User: The target is the BTB domain of human POZ-, AT hook-, and zinc finger-containing protein 1.

Target sequence: CDVLLRVGDESFPAHRAVLAACSEYFESVFSAQLGDGGAADGGPADVGGATAAPGGGAGGSRELEMHTISSKVFGDILDFAYTSRIVVRL

Starting minibinder: SLKEKEDMFKDVIEKMDYLVNILPEDIEKDDLKKMEKAVKKLKKLLEKVEKASSEKEMREALEELMPYLIESFSFFMKVLRKVVDKKIAQ

In silico complex, binder last:
């Protein structure tokens, strides 16, 4: 896994590609990190809070607060998104 | 093998059925109806695979099931993306 998401009090280790598949927000954030046309001097680009800043903590950690969706439901959606990796291979 | 494909498709369909039953109430009524119809048809197509009495019959049933499963799964992912993005925006 290359990212850790916090939803409420729970953490979900995940892959950026899978999160991008189930969310336009994450798709945009991870694409912007690859397109570094004017990003900060001397540090990794940080758009939308998807990755930790160099001085802020572990590289794969981030916080996401979703007050209107439970961590259980989000976990179930994420699991379904991982199923797409198998279906695409068909 | 054909049995491995049948088991994989069954697994995916069960996950789709589960999601229909636990989806957040933010799902539009029209989308939910389409999801329910898709699961119902997928279950009928899977039943044809399970009832197949020959390798030829099983292959034909899988060829009918596979494209509809792929299309339905893609639709489910689009609906789930809308749900997740709406929750993030709040």
């Amino acid at each position: 896994c290359d990212v850790l998401l916090r939803v409420g009090d729970e953490s979900f280790p995940a892959h950026r590609a899978v999160l991008a598949a189930c969310s336009e927000y994450f798709e945009s954030v991870f694409s912007a990190q690859l397109g570094d046309g004017g990003a900060a001097d001397g540090g990794p680009a940080d758009v939308g809070g998807a990755t930790a800043a160099p001085g802020g903590g572990a590289g794969g950690s981030r916080e996401l607060e979703m007050h209107t969706i439970s961590s259980k439901v989000f976990g179930d959606i994420l699991d379904f998104a991982y199923t797409s990796r198998i279906v695409v291979r068909l | 093998s054909l049995k491995e494909k049948e088991d994989m498709f069954k697994d995916v369909i069960e996950k789709m059925d589960y999601l229909v039953n636990i989806l957040p109430e933010d799902i539009e009524k029209d989308d939910l109806k389409k999801m329910e119809k898709a699961v119902k048809k997928l279950k009928k197509l899977l039943e044809k695979v399970e009832k197949a009495s020959s390798e030829k019959e099983m292959r034909e049933a899988l060829e009918e099931l596979m494209p509809y499963l792929i299309e339905s799964f893609s639709f489910f992912m689009k609906v789930l993306r809308k749900v997740v993005d709406k929750k993030i925006a709040q």

Expert: The structures and binding outcomes discussed here are all predictions, with no measurements behind them.

User: What does I88L do to the binder?

Expert: It is predicted to be tolerated, without benefit, so the starting sequence remains the working design. Binder Ile88, on helix 3, rests against target Tyr25, Phe26, Leu64 and Met66. Leucine is similarly hydrophobic, but this candidate's pose is too uncertain to describe its contacts.

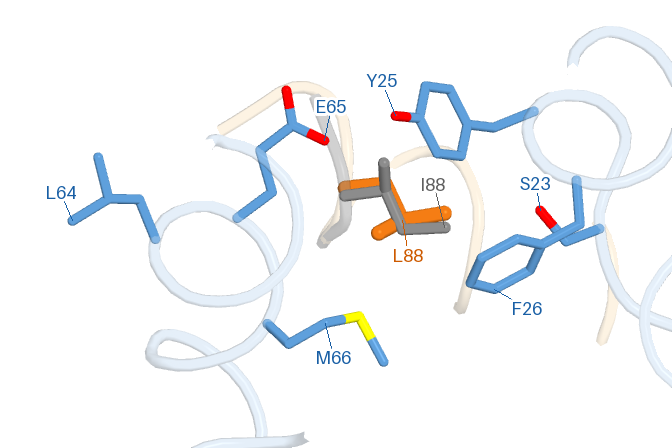
I88L is shown near target Tyr25, Phe26, Leu64 and Met66, with the old side chain gray, the new one orange and target residues blue. Each close-up shows one of several predicted models, with close polar atoms joined by dashes; the text goes by what most predictions agree on, which may be fewer bonds.

User: What about D7E+M8F+P24A, all in helix 1?

Expert: Predicted binding is about the same, and none is kept. Binder Met8 touches target Ile86 and Leu90, whereas Phe8 meets Thr83, Ile86 and Val87. Binder Val12 loses target Thr83 and Val87, so the ring may simply take over a neighbor's role. Binder positions 7 and 24 make no lasting contact either way.

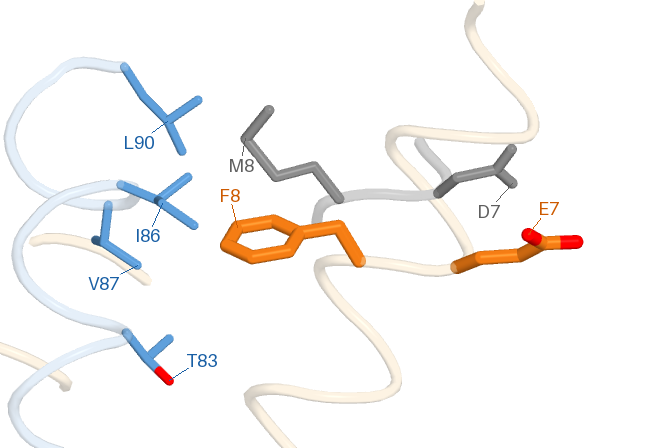
M8F and D7E appear with target Thr83, Ile86, Val87 and Leu90.

User: How does K15L+I88L+Q90Y fare?

Expert: This candidate is predicted to bind worse and is dropped. In the working design, binder Lys15 lies against target Phe80 and Thr83, and the binder's terminal Gln90 hydrogen-bonds to target Thr68. The new pose is unreliable, so contacts cannot explain the decline. Since I88L alone is tolerated, suspicion falls on the other changes or the combination.

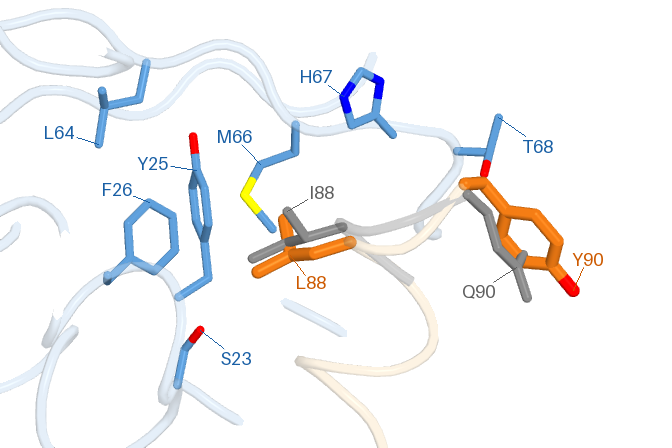
I88L and Q90Y are drawn with target Tyr25, Phe26, Met66, His67 and Thr68.

User: And F73I, in helix 3?

Expert: The predicted effect is positive, and Ile73 enters the working design. Binder Phe73 contacts target Phe80, Thr83, Ser84 and Val87; isoleucine keeps the latter two and adds Val88. Binder Phe9 and Leu69 also reach target Val87, and binder Lys15 forms a salt bridge with target Asp79. The smaller, branched side chain may let the helices settle more snugly.

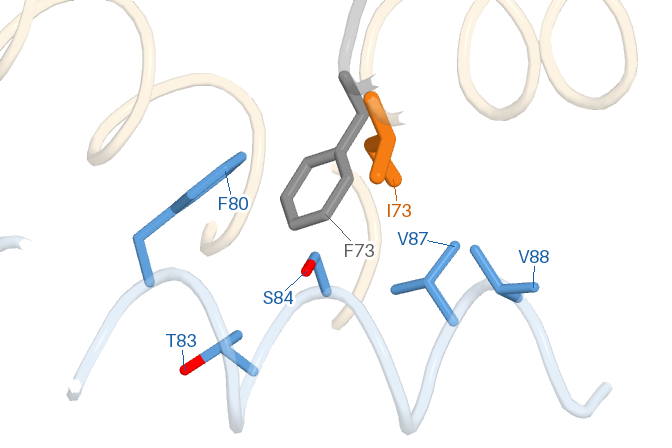
F73I is shown among target Phe80, Thr83, Ser84, Val87 and Val88.

User: What happens with K15R+A89M?

Expert: The predicted effect is neutral, so the working design stands. At binder position 15, arginine still leans on target Thr83 but exchanges the Asp79 salt bridge for a hydrogen bond to Thr83, plausibly an even trade. Position 89, in the binder's tail, has no steady partner before or after.

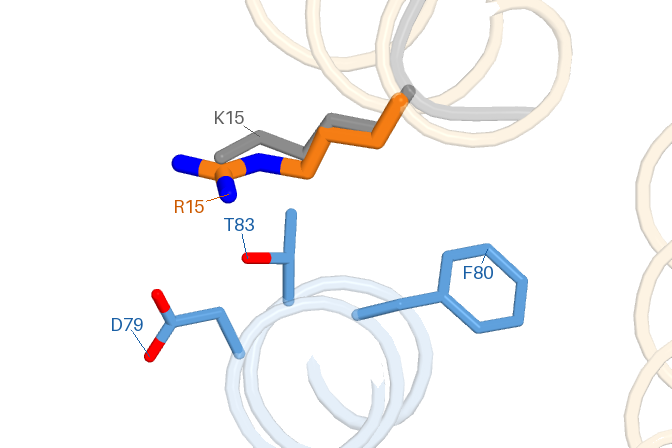
K15R appears beside target Asp79, Phe80 and Thr83.

User: How about Y18H+E36K+M66R?

Expert: Together they are predicted to be advantageous, and all carry forward. Binder Met66, on helix 3, only grazes target Leu90, while Arg66 hydrogen-bonds to the backbone of target Val88 and Leu90. Arginine's long reach and hydrogen-bond donors suit exposed carbonyls. On helix 1, His18 retains tyrosine's hydrogen bond to target Asp76 but loses the one to Lys72. Binder position 36, on helix 2, stays out of contact. Arg66 is a plausible contributor, though this candidate does not isolate it.

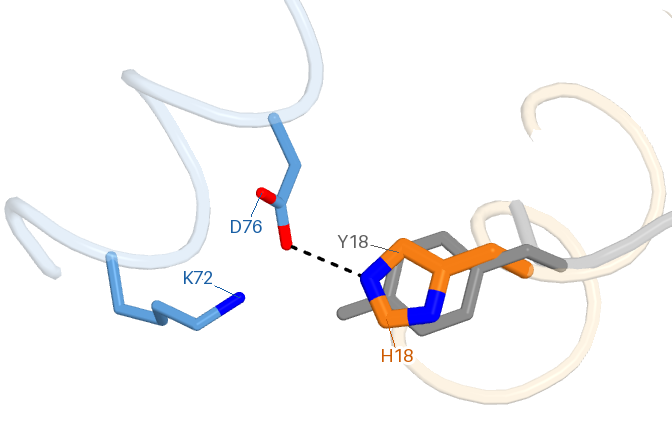
Y18H is drawn with target Lys72 and Asp76.

User: What does R81L do?

Expert: It is predicted to be damaging, so Arg81 stays. From binder helix 3, this arginine hydrogen-bonds to the backbone of target Ala20 and Ala21, forms a salt bridge with Glu27, and lies along Cys22, Ser23 and Glu24. Leucine retains only the packing against Cys22 and Ser23. Binder Met77 and Leu80 lose contacts too, suggesting that the polar anchor steadies this stretch of helix.

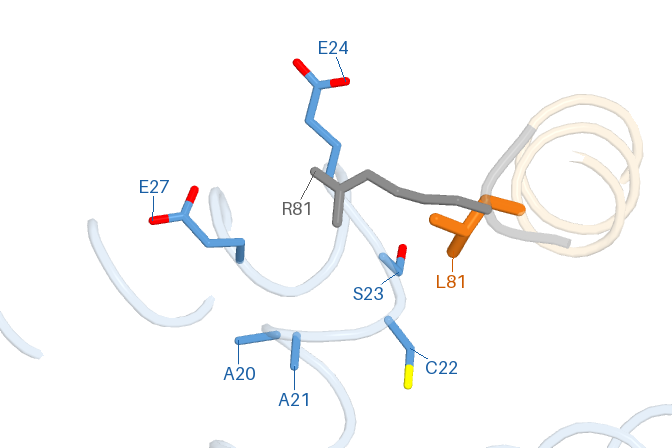
R81L is shown with target Ala20 through Glu24, and Glu27.

User: And K87A+I88L+Q90N, at the binder's C-terminal end?

Expert: This candidate is predicted to bind far better and becomes the working design. Binder Lys87 touches target Ile69 and makes a backbone hydrogen bond with Thr68; Ala87 nestles against target Met66 and Ile69 and bonds backbone to backbone with His67. Leu88 keeps target Tyr25, Phe26 and Met66, exchanging Gly48 for Leu64. Binder position 90 only brushes the target either way, while binder Val83 and Val84 gain target Ile69 and Phe74, respectively. Trimming lysine may let the helix end sit closer, but the credit belongs to the set, especially as I88L alone was neutral earlier.

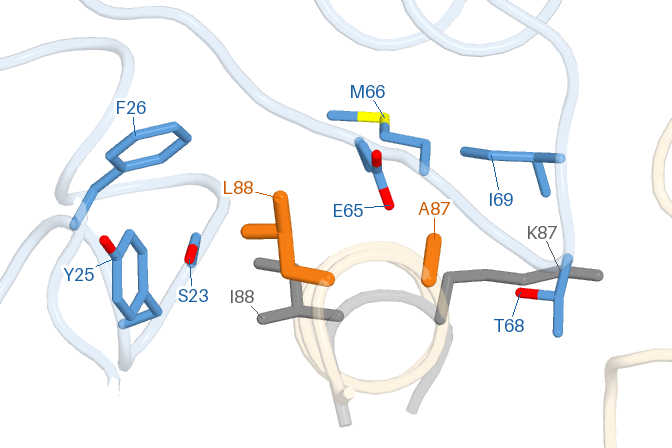
I88L and K87A appear with target Tyr25, Phe26, Met66, Thr68 and Ile69.

User: What comes of H18N+R66M+V84M?

Expert: The predicted effect is strongly negative, and the changes are discarded. Binder Asn18 loses histidine's hydrogen bond to target Asp76, and binder Met66 cannot make arginine's bonds to the target backbone. On helix 3, Met84 keeps valine's contacts with target Phe74 and Ile77 and extends to Cys22 and Ser23. Lost hydrogen bonds, crowding by the longer Met84, or both could be responsible.

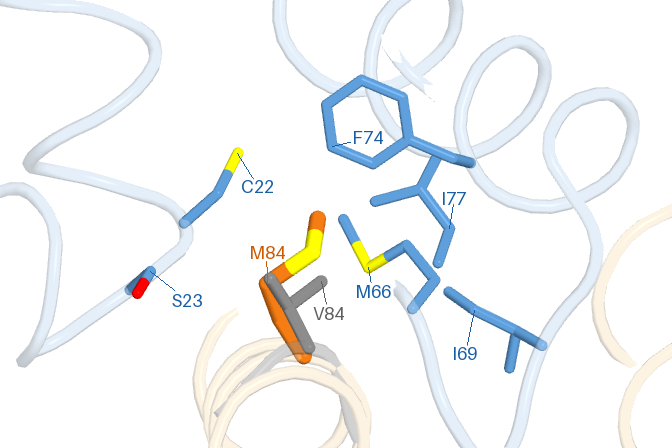
V84M is drawn among target Cys22, Ser23, Phe74 and Ile77.

User: What about M16Y+L19R+N90Y?

Expert: It is predicted to bind far worse, leaving the working design unchanged. Binder Met16 and Leu19, on helix 1, both cover target Phe80, with Leu19 also touching Asp76 and Ile77; binder Asn90 skims target His67. No dependable pose emerges for the replacements. Extra bulk and charge beside a hydrophobic patch could be costly, but the individual effects cannot be separated.

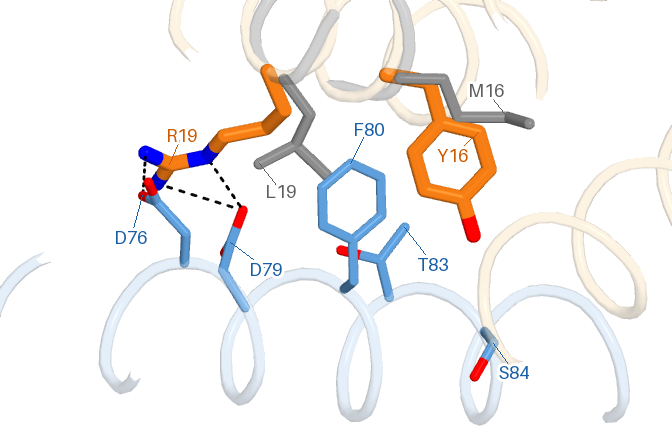
L19R and M16Y are shown near target Asp76, Asp79 and Phe80, with the old binder laid onto the new pose.

User: How does R66L fare?

Expert: The predicted effect is negative, so Arg66 remains. Leucine scarcely reaches target Val87 and cannot hydrogen-bond to the backbone of Val88 and Leu90. Binder Lys5 and Met8 also lose target Leu90. As a lone change, this supports the inference that arginine's polar tip secures this end of the interface.

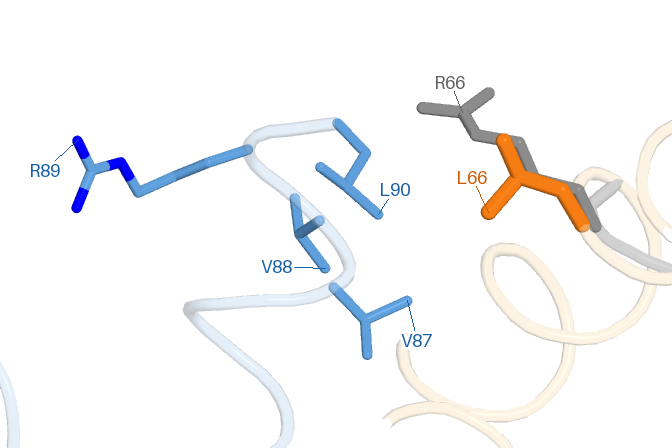
R66L appears beside target Val87, Val88, Arg89 and Leu90.

User: And V12A+D26N, in helix 1?

Expert: The pair is predicted to be slightly advantageous and is kept. Binder Ala12 gives up most of valine's packing on target Phe80, Thr83 and Val87. Binder Asn26 hydrogen-bonds to the backbone of target Thr68, which aspartate hardly touches, and binder Leu23 gains target Val73 and Ile77. These gains may narrowly outweigh the lost packing, though neither change is tested alone.

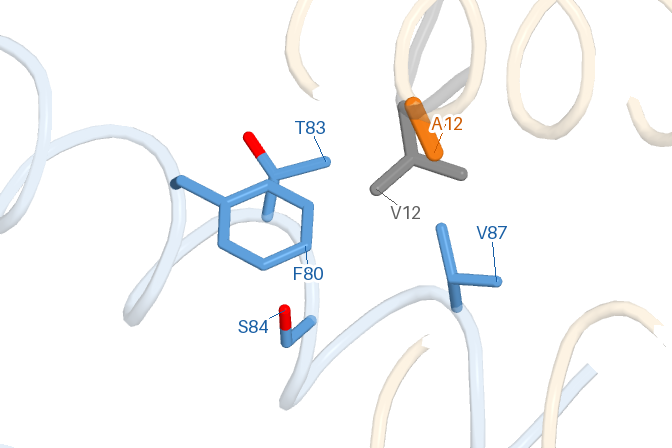
V12A is drawn with target Phe80, Thr83, Ser84 and Val87.

User: What happens with E14D+V49A+M77T?

Expert: The changes are predicted to be tolerated, but bring no gain and are not kept. Binder Met77, on helix 3, fits against target Ala21, Cys22, Phe80 and Ala81, whereas the shorter threonine only grazes Ala21 and Phe80. Binder positions 14 and 49 lack steady contacts in both versions. The contacts do not clearly explain why losing that packing costs so little.

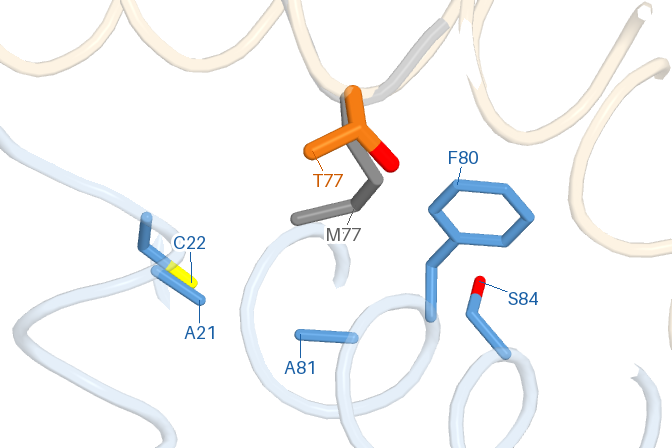
M77T is shown among target Ala21, Cys22, Phe80 and Ala81.

User: What does N26S do?

Expert: It is predicted to bind about equally well, and Asn26 stays. The shorter serine loses the hydrogen bond to target Thr68. Binder Leu23 leaves target Val73 and Ile77, while binder Pro24 gains target Ile69, among other shifts. That hydrogen bond therefore seems dispensable.

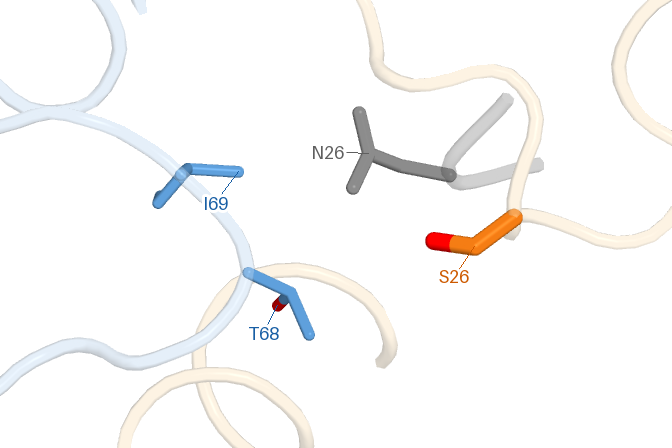
N26S appears with target Thr68 and Ile69.

User: Which design is best overall?

Expert: The one carrying V12A+Y18H+D26N+E36K+M66R+F73I+K87A+I88L+Q90N. It is predicted to bind far better than the start, with a confidently modelled interface.

Its sequence: SLKEKEDMFKDAIEKMDHLVNILPENIEKDDLKKMKKAVKKLKKLLEKVEKASSEKEMREALEELRPYLIESISFFMKVLRKVVDKALAN

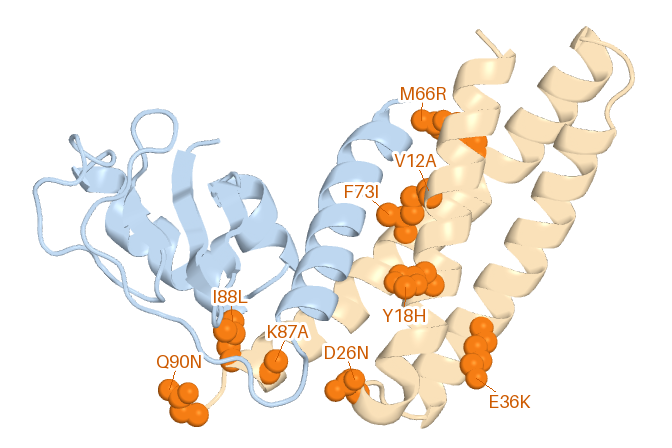
The whole final complex shows the target in pale blue, the binder in pale orange and side chains that differ from the start as orange spheres.

User: What does this target want from a binder?

Expert: The predictions favor a hydrophobic center with polar anchors around it. Binder Met16, Leu19, Phe76, Leu80 and Val84 cover the patch formed by target Phe74, Ile77 and Phe80, and isoleucine is preferred to phenylalanine at binder position 73. Arginine is favored at binder positions 66 and 81, where it bonds to the target backbone, while binder Lys15 and His18 supply polar partners for target Asp79 and Asp76. At the binder's end, small Ala87, hydrophobic Leu88 and polar Asn90 are favored as a set, near target Tyr25, Met66 and His67.

The predictions argue against replacing either arginine anchor with leucine. Less certainly, since these changes come only in combinations, they caution against binder Leu15, Tyr16, Asn18, Arg19, Met84 and Tyr90. Binder positions 8, 26 and 77 appear more forgiving.